Substitutions in a minibinder against a ketosteroid isomerase-like protein

The target is a ketosteroid isomerase-like protein from Pseudomonadota.

Target sequence: MTTLTMDVLNKIIDAFNAHDVDTLVDSFAEDGEFLLAAGPDIWGTRLKGKAAIREALTKRFATTPDIQWTEGKNWIIGDKALSEWRVTATQPNGDKLDLRGCDLWEFRGDKIVKKDTYYKQIVK

Starting binder sequence: SVKLARPVFEKYLKLYQREKGLPLPLTEKELRDAGEEFIKEFAEYFSEDEMKKAIEEVIKELLQ

A model of the two together, with the target as the first chain:
């Protein structure tokens, strides 16, 4: 019986930085949800299930081919996790993304049932 | 712009190749099939003309 460990979480984070869509999709439960930082709703955009998540990740990595998460720090409490990081990317219009953010994670065993992403807002 | 669309298509090709399980190097037919899907899926970011030009430039370089 597999449980949430730092090795499980680190494998997933490494897959994000490698743009490894197959490993990432496999890391979600069949009913898993990915809540994007941006979207029309108070929770951003809700992606339900592996097919929607694969499509979104493929598009994300294609449109921001240099996206990376660095300076990460992670905590695990039972079946929940928090990760904070710095995300950098070149946007499709040429603008640079460079901000701190975090994910609130919920797991069932070693599979993600919810990944809830938040970005800091830079106001100038 | 075509300059911004090129790296997006190049990355899409890598992801496409892995998802389809295609051996490298990709054939011209496979490259053009990926280009057709790219145009369909990325219309919100680039015009069709920008995407077609980016696709042709990348394919030309890969088939050299």
């Amino acid at each position: 019986m597999t449980t949430l460990t730092m090795d499980v979480l680190n494998k997933i984070i490494d897959a994000f930085n490698a743009h490894d869509v197959d490993t990432l999709v496999d890391s979600f439960a069949e009913d898993g949800e990915f809540l994007l930082a941006a979207g029309p709703d108070i929770w951003g955009t809700r992606l339900k299930g592996k097919a929607a998540i694969r499509e979104a990740l493929t598009k994300r990595f294609a449109t921001t081919p240099d996206i990376q998460w660095t300076e990460g720090k992670n905590w695990i409490i039972g079946d929940k996790a928090l990760s904070e990081w710095r995300v950098t990317a070149t946007q499709p219009n040429g603008d640079k993304l460079d901000l701190r953010g975090c994910d609130l994670w919920e797991f069932r065993g070693d599979k993600i049932v919810k990944k809830d992403t938040y970005y800091k807002q830079i106001v100038k | 712009s075509v300059k911004l669309a090129r790296p997006v298509f190049e990355k899409y090709l890598k992801l496409y190749q892995r998802e389809k399980g295609l051996p490298l190097p990709l054939t011209e037919k496979e490259l053009r099939d990926a280009g057709e899907e790219f145009i369909k899926e990325f219309a919100e970011y680039f015009s069709e003309d920008e995407m077609k030009k980016a696709i042709e430039e990348v394919i030309k370089e890969l088939l050299q």

All structures and outcomes here are computed rather than measured, so read every effect on binding as a prediction.

1. The starting binder serves as the reference until a design improves on it. The first substitution is Lys11→Asn, in the binder's first helix, where the lysine's contacts are unknown because the starting binder cannot be placed reliably on the target. The change is expected to weaken the complex. The variant's placement is also uncertain, so no contact explains the result.

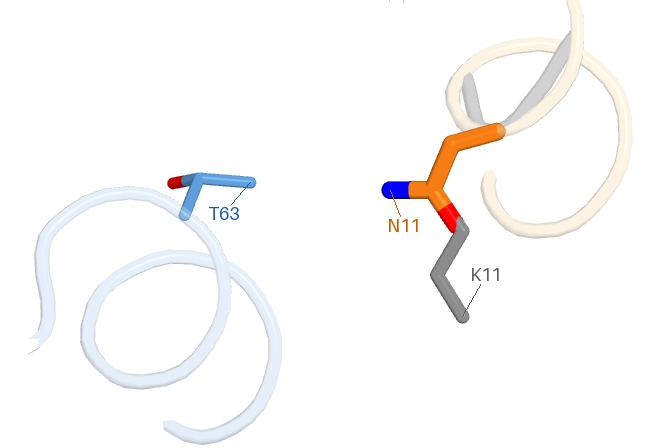
Lys11→Asn near target Thr63, with the old binder laid onto the new pose, the old side chain in gray, the new one in orange and the target in blue. Only one of the repeated predictions is pictured each time, with dashes for its possible hydrogen bonds; the text counts only contacts that most of the models share.

2. Val8→Ile/Glu44→Asp enlarges a hydrophobic side chain in the first helix and shortens an acidic one in the second, neither with known target partners. The predicted effect on affinity is detrimental. The binding arrangement remains unresolved, and the two effects cannot be separated.

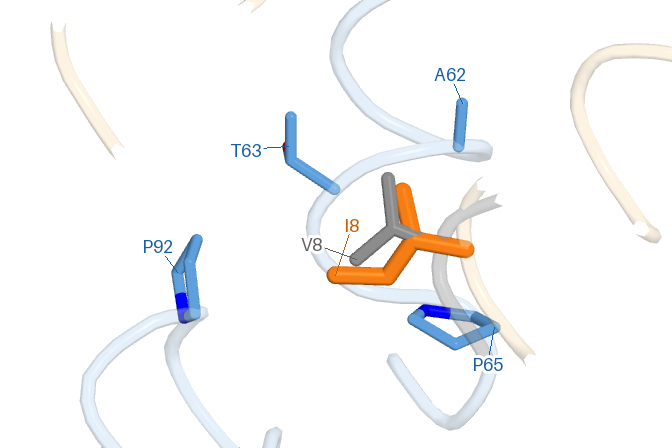
Val8→Ile with target Ala62, Thr63, Pro65 and Pro92.

3. Leu15→Phe/Phe46→Tyr puts an aromatic ring in the first helix and adds a hydroxyl to a loop residue, again with no established contacts to start from. The pair is predicted to disfavor binding. Without a trustworthy model of the complex, the cause stays open.

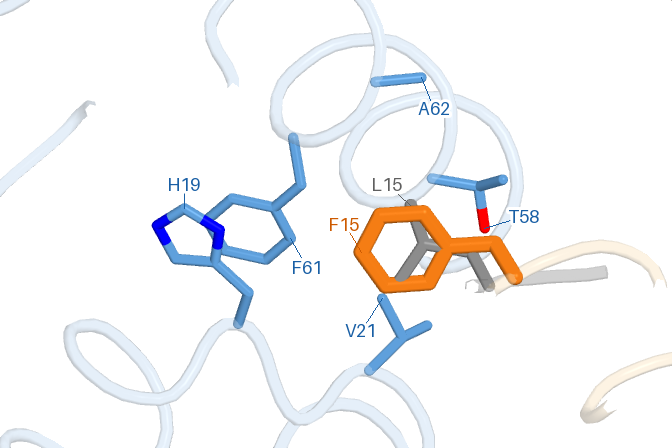
Leu15→Phe with target His19, Val21, Thr58, Phe61 and Ala62.

4. Tyr12→Phe/Phe46→Asn removes a hydroxyl from the first helix and makes the loop residue small and polar. What the old rings touch is unknown. Against the reference, modeled binding is weaker. This design also lacks a well-defined position on the target.

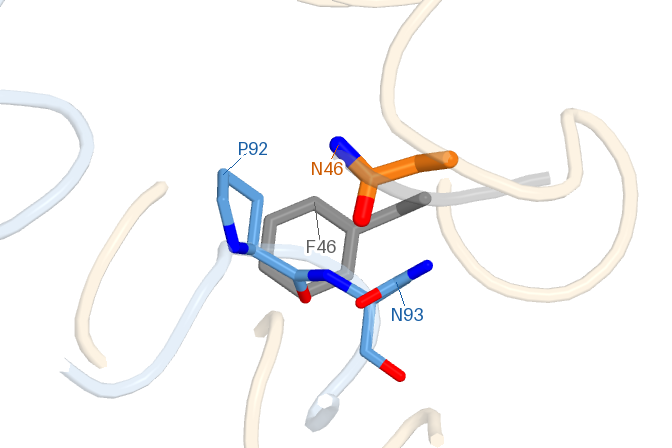
Phe46→Asn near target Pro92 and Asn93, with the old binder laid onto the new pose.

5. Tyr45→Ile replaces a loop aromatic, whose partners are undetermined, with a branched aliphatic side chain. Applied to the reference, it is computed to disfavor binding. No dependable interface emerges to suggest why.

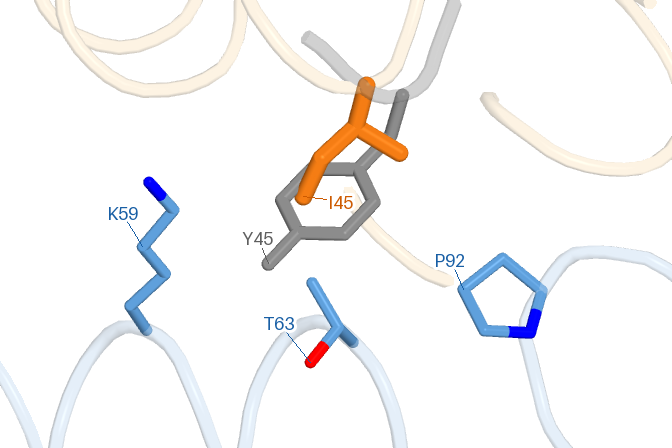
Tyr45→Ile with target Lys59, Thr63 and Pro92.

6. Phe42→Tyr adds a hydroxyl to a ring in the second helix that has no assignable contacts. With it in place, the binder is predicted to underperform the reference. The geometry is too uncertain to interpret, and the starting sequence remains the reference.

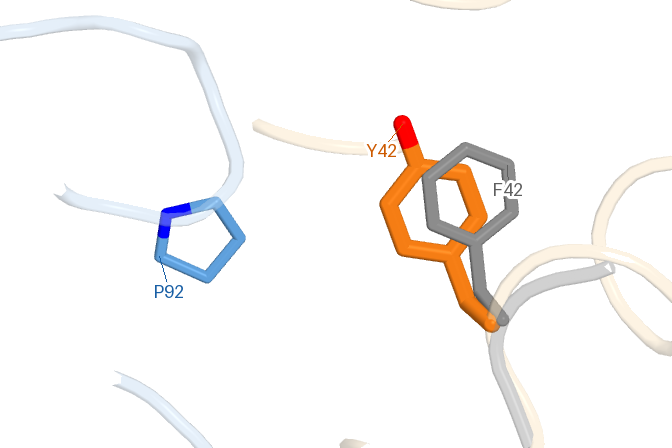
Phe42→Tyr near target Pro92, with the old binder laid onto the new pose.

7. Glu19→Ser/Glu41→Leu removes a negative charge from each helix, at positions with no known contacts. The pair is expected to strengthen the complex greatly. The binder now takes a well-defined position: its Leu41 rests against target Glu55 and makes a backbone hydrogen bond to target Lys59, while its Ser19 only grazes target Asp22 and Arg54. Both positions lie near acidic target residues, so the glutamates may have been repelled, and leucine also offers a nonpolar surface for packing. This comparison cannot divide the credit. Both substitutions carry forward in the new reference.

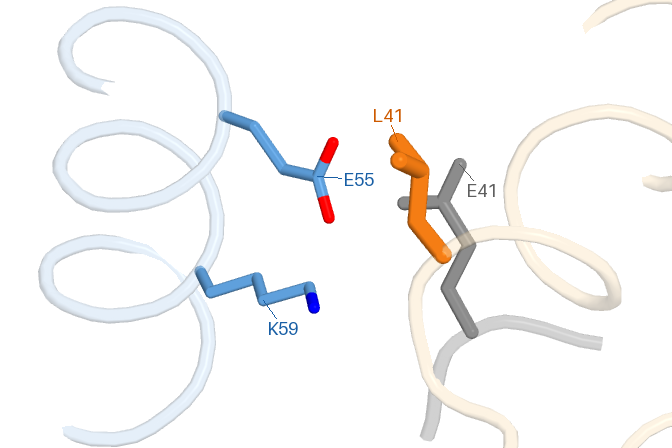
Glu41→Leu with target Glu55 and Lys59.

8. Lys11→Asn is now made in this reference, where the lysine hydrogen-bonds to target His19 and lies against Phe61, Ala62 and Pro65. The predicted effect on affinity is beneficial. Asn11 keeps the packing with Ala62 and Pro65 and hydrogen-bonds to the backbone of Ala62. It gives up His19 and Phe61, and binder Phe42 loses target Thr63. A short amide may bond to the backbone at less cost in flexibility than a long lysine pays to reach its partner. The contrast with design 1 suggests that this helps only once the binder is well seated. Asn11 is kept.

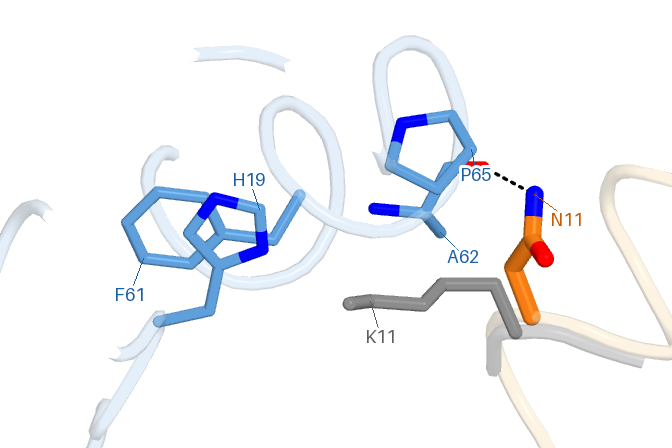
Lys11→Asn with target His19, Phe61, Ala62 and Pro65.

9. Leu15→Tyr/Leu41→Gly changes two interface leucines. Leu15 nestles against target Thr58, Phe61 and Ala62, and Leu41 against Glu55. Together the substitutions are predicted to disfavor binding. Tyr15 reaches target Val21 but loses Ala62, and Gly41 retains only the backbone bond to Lys59. Elsewhere, binder Leu4 and Phe42 pick up target Pro92 and Thr63, respectively, while binder Tyr45 leaves Lys59. The bulkier ring, the lost leucine packing or glycine's poor helix propensity could each contribute.

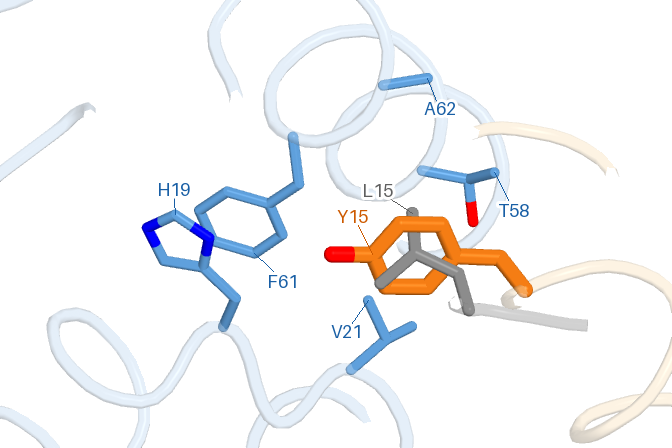
Leu15→Tyr with target His19, Val21, Thr58, Phe61 and Ala62.

10. Val8→Ala/Leu15→Lys alters the first helix, where Val8 touches target Ala62 and Thr63 and Leu15 covers Thr58, Phe61 and Ala62. Compared with the reference, modeled binding is far weaker. The binder no longer has a reliable placement. Shrinking one hydrophobic residue and charging another probably undermines their shared patch around Ala62.

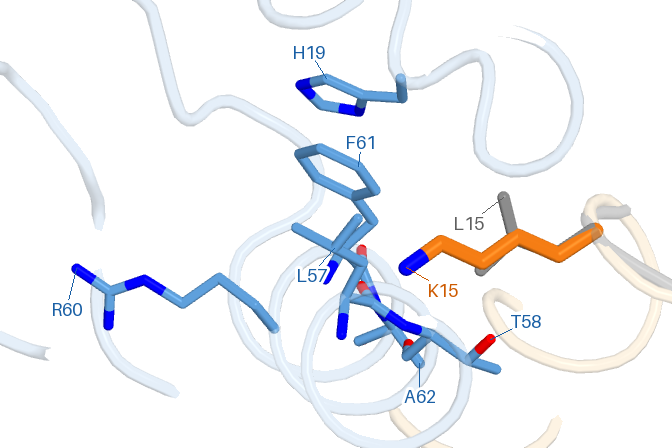
Leu15→Lys laid onto the earlier design's pose, among target residues including His19, Thr58, Phe61 and Ala62.

11. Leu41→Glu restores the starting residue where leucine leans on target Glu55 and bonds through the backbone to Lys59. Applied to the reference, it is computed to disfavor binding strongly. The complex becomes poorly defined, plausibly because a carboxylate beside Glu55 brings like charges together and removes nonpolar packing. This single substitution shows that Leu41 matters in its own right, since Ser19 is still present.

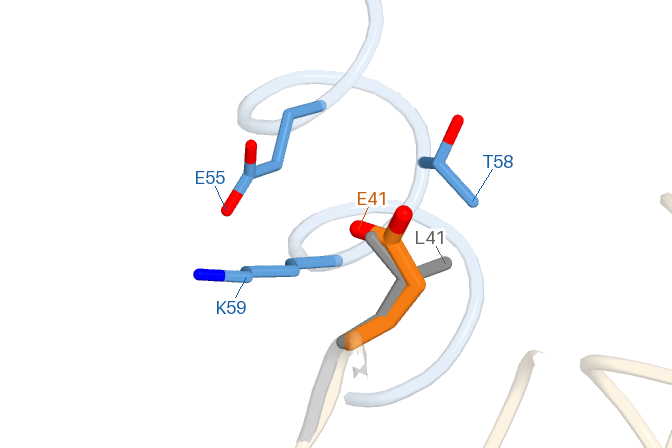
Leu41→Glu laid onto the earlier design's pose, with target Glu55, Thr58 and Lys59.

12. Glu44→Asp/Tyr45→Glu sits where the second helix runs into a loop. Glu44 forms a salt bridge with target Lys59, and Tyr45 lies against Lys59 and Thr63. With both substitutions in place, the binder is predicted to outbind the reference. Asp44 preserves the salt bridge, and Glu45 adds its own while still packing against Lys59. Binder Leu41 extends its contacts to target Thr58 and Lys59, and binder Leu4 meets target Pro92. Flanking the lysine with carboxylates is a likely source of the gain, though neither substitution is tested alone. Both join the reference.

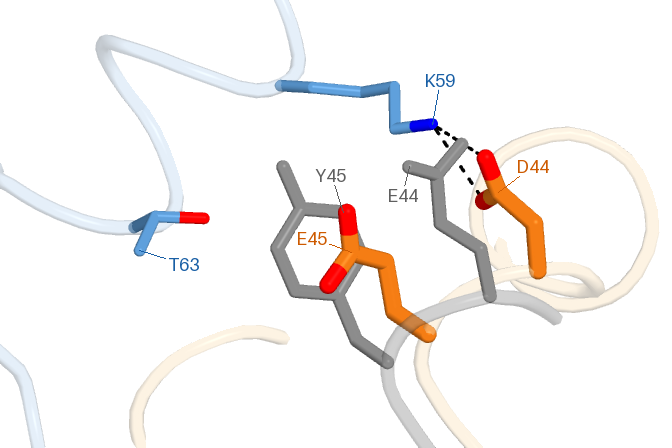
Glu44→Asp/Tyr45→Glu with target Lys59 and Thr63.

13. Leu4→Phe/Leu15→Val enlarges the first-helix residue touching target Pro92 and shortens the one spanning Thr58, Phe61 and Ala62. The predicted effect on affinity is strongly detrimental. Phe4 contacts target Pro92 and Asn93, and binder Val8 also reaches Pro92. However, Val15 keeps only Thr58, and binder Glu45 loses both its packing and its salt bridge with Lys59. Extra contact with the target's loop seems a poor trade for these losses along its helix.

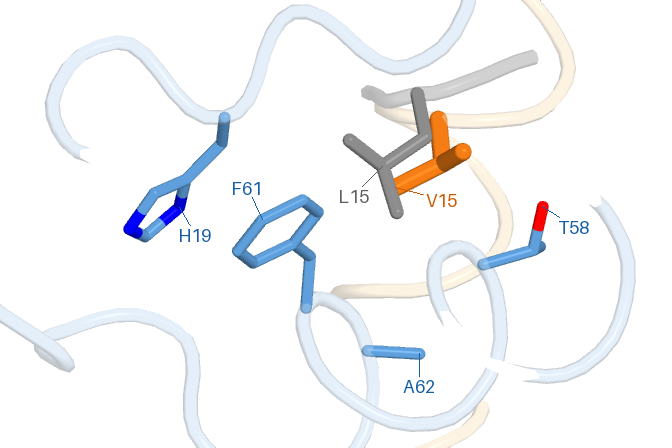
Leu15→Val with target His19, Thr58, Phe61 and Ala62.

14. Leu15→Lys/Glu45→Tyr replaces the leucine on target Thr58, Phe61 and Ala62, along with a glutamate paired with target Lys59. The combination is predicted to disfavor binding heavily. The model is too uncertain to give new contacts. A charge on the largely nonpolar patch and the removal of a salt bridge may both be responsible.

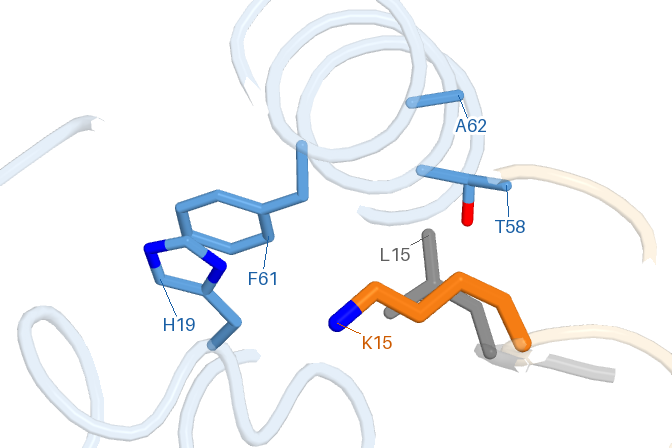
Leu15→Lys with target His19, Thr58, Phe61 and Ala62.

15. Ser19→Ala/Glu45→Tyr changes two polar residues. In the current reference, Ser19 hydrogen-bonds to target Asp22, and Glu45 packs and pairs with target Lys59. Against that reference, computed binding is weaker. Ala19 merely brushes Asp22, Tyr45 lies against Lys59 and Thr63 with no charge to offer, and binder Leu4 leaves target Pro92. The tyrosine's packing apparently fails to make up for the missing hydrogen bond and salt bridge, whose separate costs are unknown.

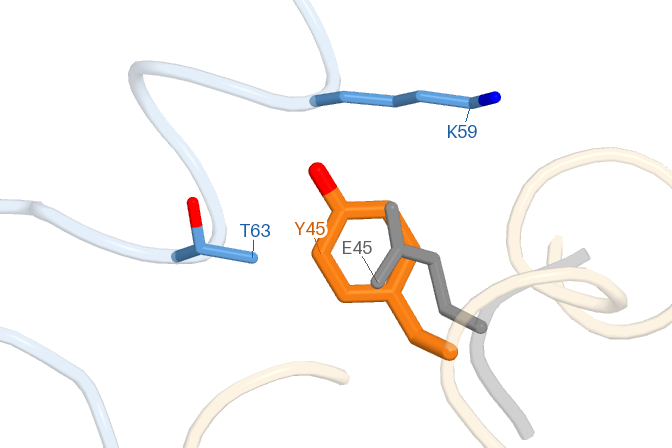
Glu45→Tyr with target Lys59 and Thr63.

16. Tyr12→Gln exchanges a first-helix ring resting on target Thr58 for a flexible amide. Applied to the reference, it is expected to disfavor binding sharply. Gln12 makes only marginal contact with target Ala62, and binder Val8 loses target Thr63. The ring probably provides a broad packing surface that also helps seat the rest of the helix.

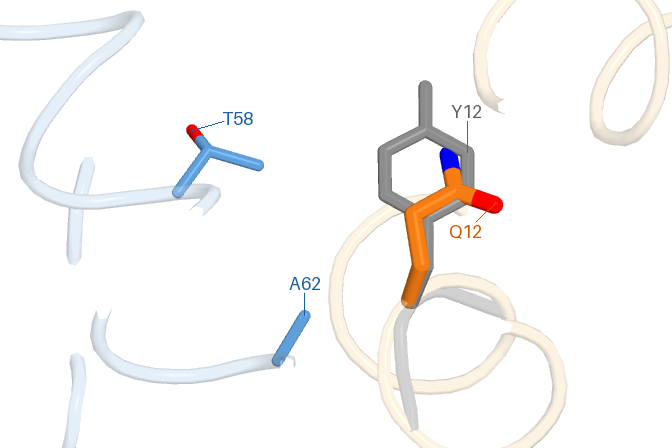
Tyr12→Gln with target Thr58 and Ala62.

17. Leu15→Lys/Asp44→Glu changes the leucine contacting target Thr58, Phe61 and Ala62 and lengthens an acid bridged to target Lys59. With this pair in place, the binder is predicted to fall far short of the reference. Lys15 hydrogen-bonds to target His19 and keeps Phe61, but loses Thr58 and Ala62, while Glu44 finds no lasting partner. Binder Val8 and Tyr12 gain target Pro92 and Ala62, respectively. These additions apparently cannot replace the leucine's packing and the salt bridge.

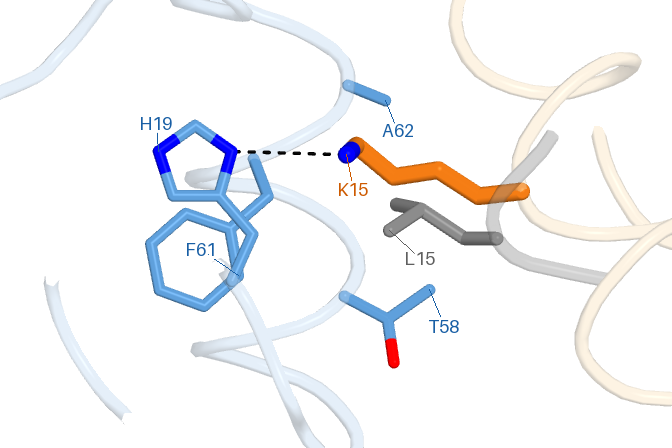
Leu15→Lys beside target His19, Thr58, Phe61 and Ala62.

The best binder overall is design 12, which carries Lys11→Asn/Glu19→Ser/Glu41→Leu/Glu44→Asp/Tyr45→Glu. It is predicted to bind far better than the starting sequence, and its interface is modeled with confidence.

Final binder sequence: SVKLARPVFENYLKLYQRSKGLPLPLTEKELRDAGEEFIKLFADEFSEDEMKKAIEEVIKELLQ

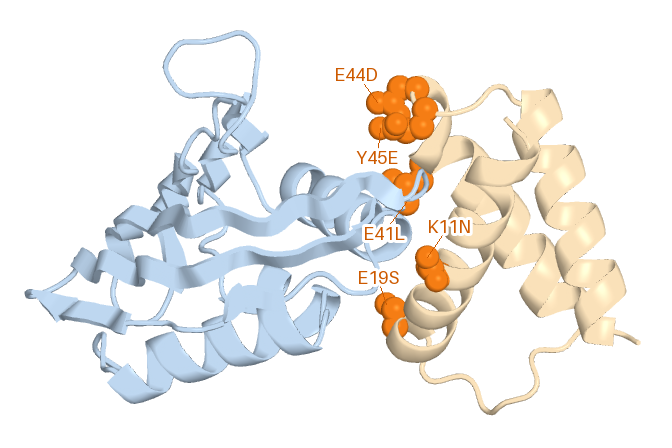
The whole final complex, with the target in pale blue, the binder in pale orange and the side chains that differ from the start as orange spheres.

The predictions favor a binder that covers the target's helix from Glu55 to Thr63 with nonpolar side chains. On the binder's first helix, that means Val8 against target Ala62 and Thr63, the Tyr12 ring against Thr58, and Leu15 across Thr58, Phe61 and Ala62, with Leu4 reaching the loop at Pro92. On the second helix, Leu41 covers target Glu55, Thr58 and Lys59, and Phe42 meets Lys59 and Ala62. Single substitutions give the clearest support for Tyr12 and Leu41. Leucine also looks best at position 15, although every alternative there comes with a second change.

Around this core, the models favor polar residues matched to their partners: Asn11 for the backbone of target Ala62, Ser19 for target Asp22, and the acids Asp44 and Glu45 for target Lys59. They argue against glutamate at binder position 41, glutamine in place of the ring at 12 and, less directly, charged, smaller or aromatic residues at 15. Negative charge is predicted to suit the positions that pair with target Lys59, while the position facing target Glu55 is best kept hydrophobic.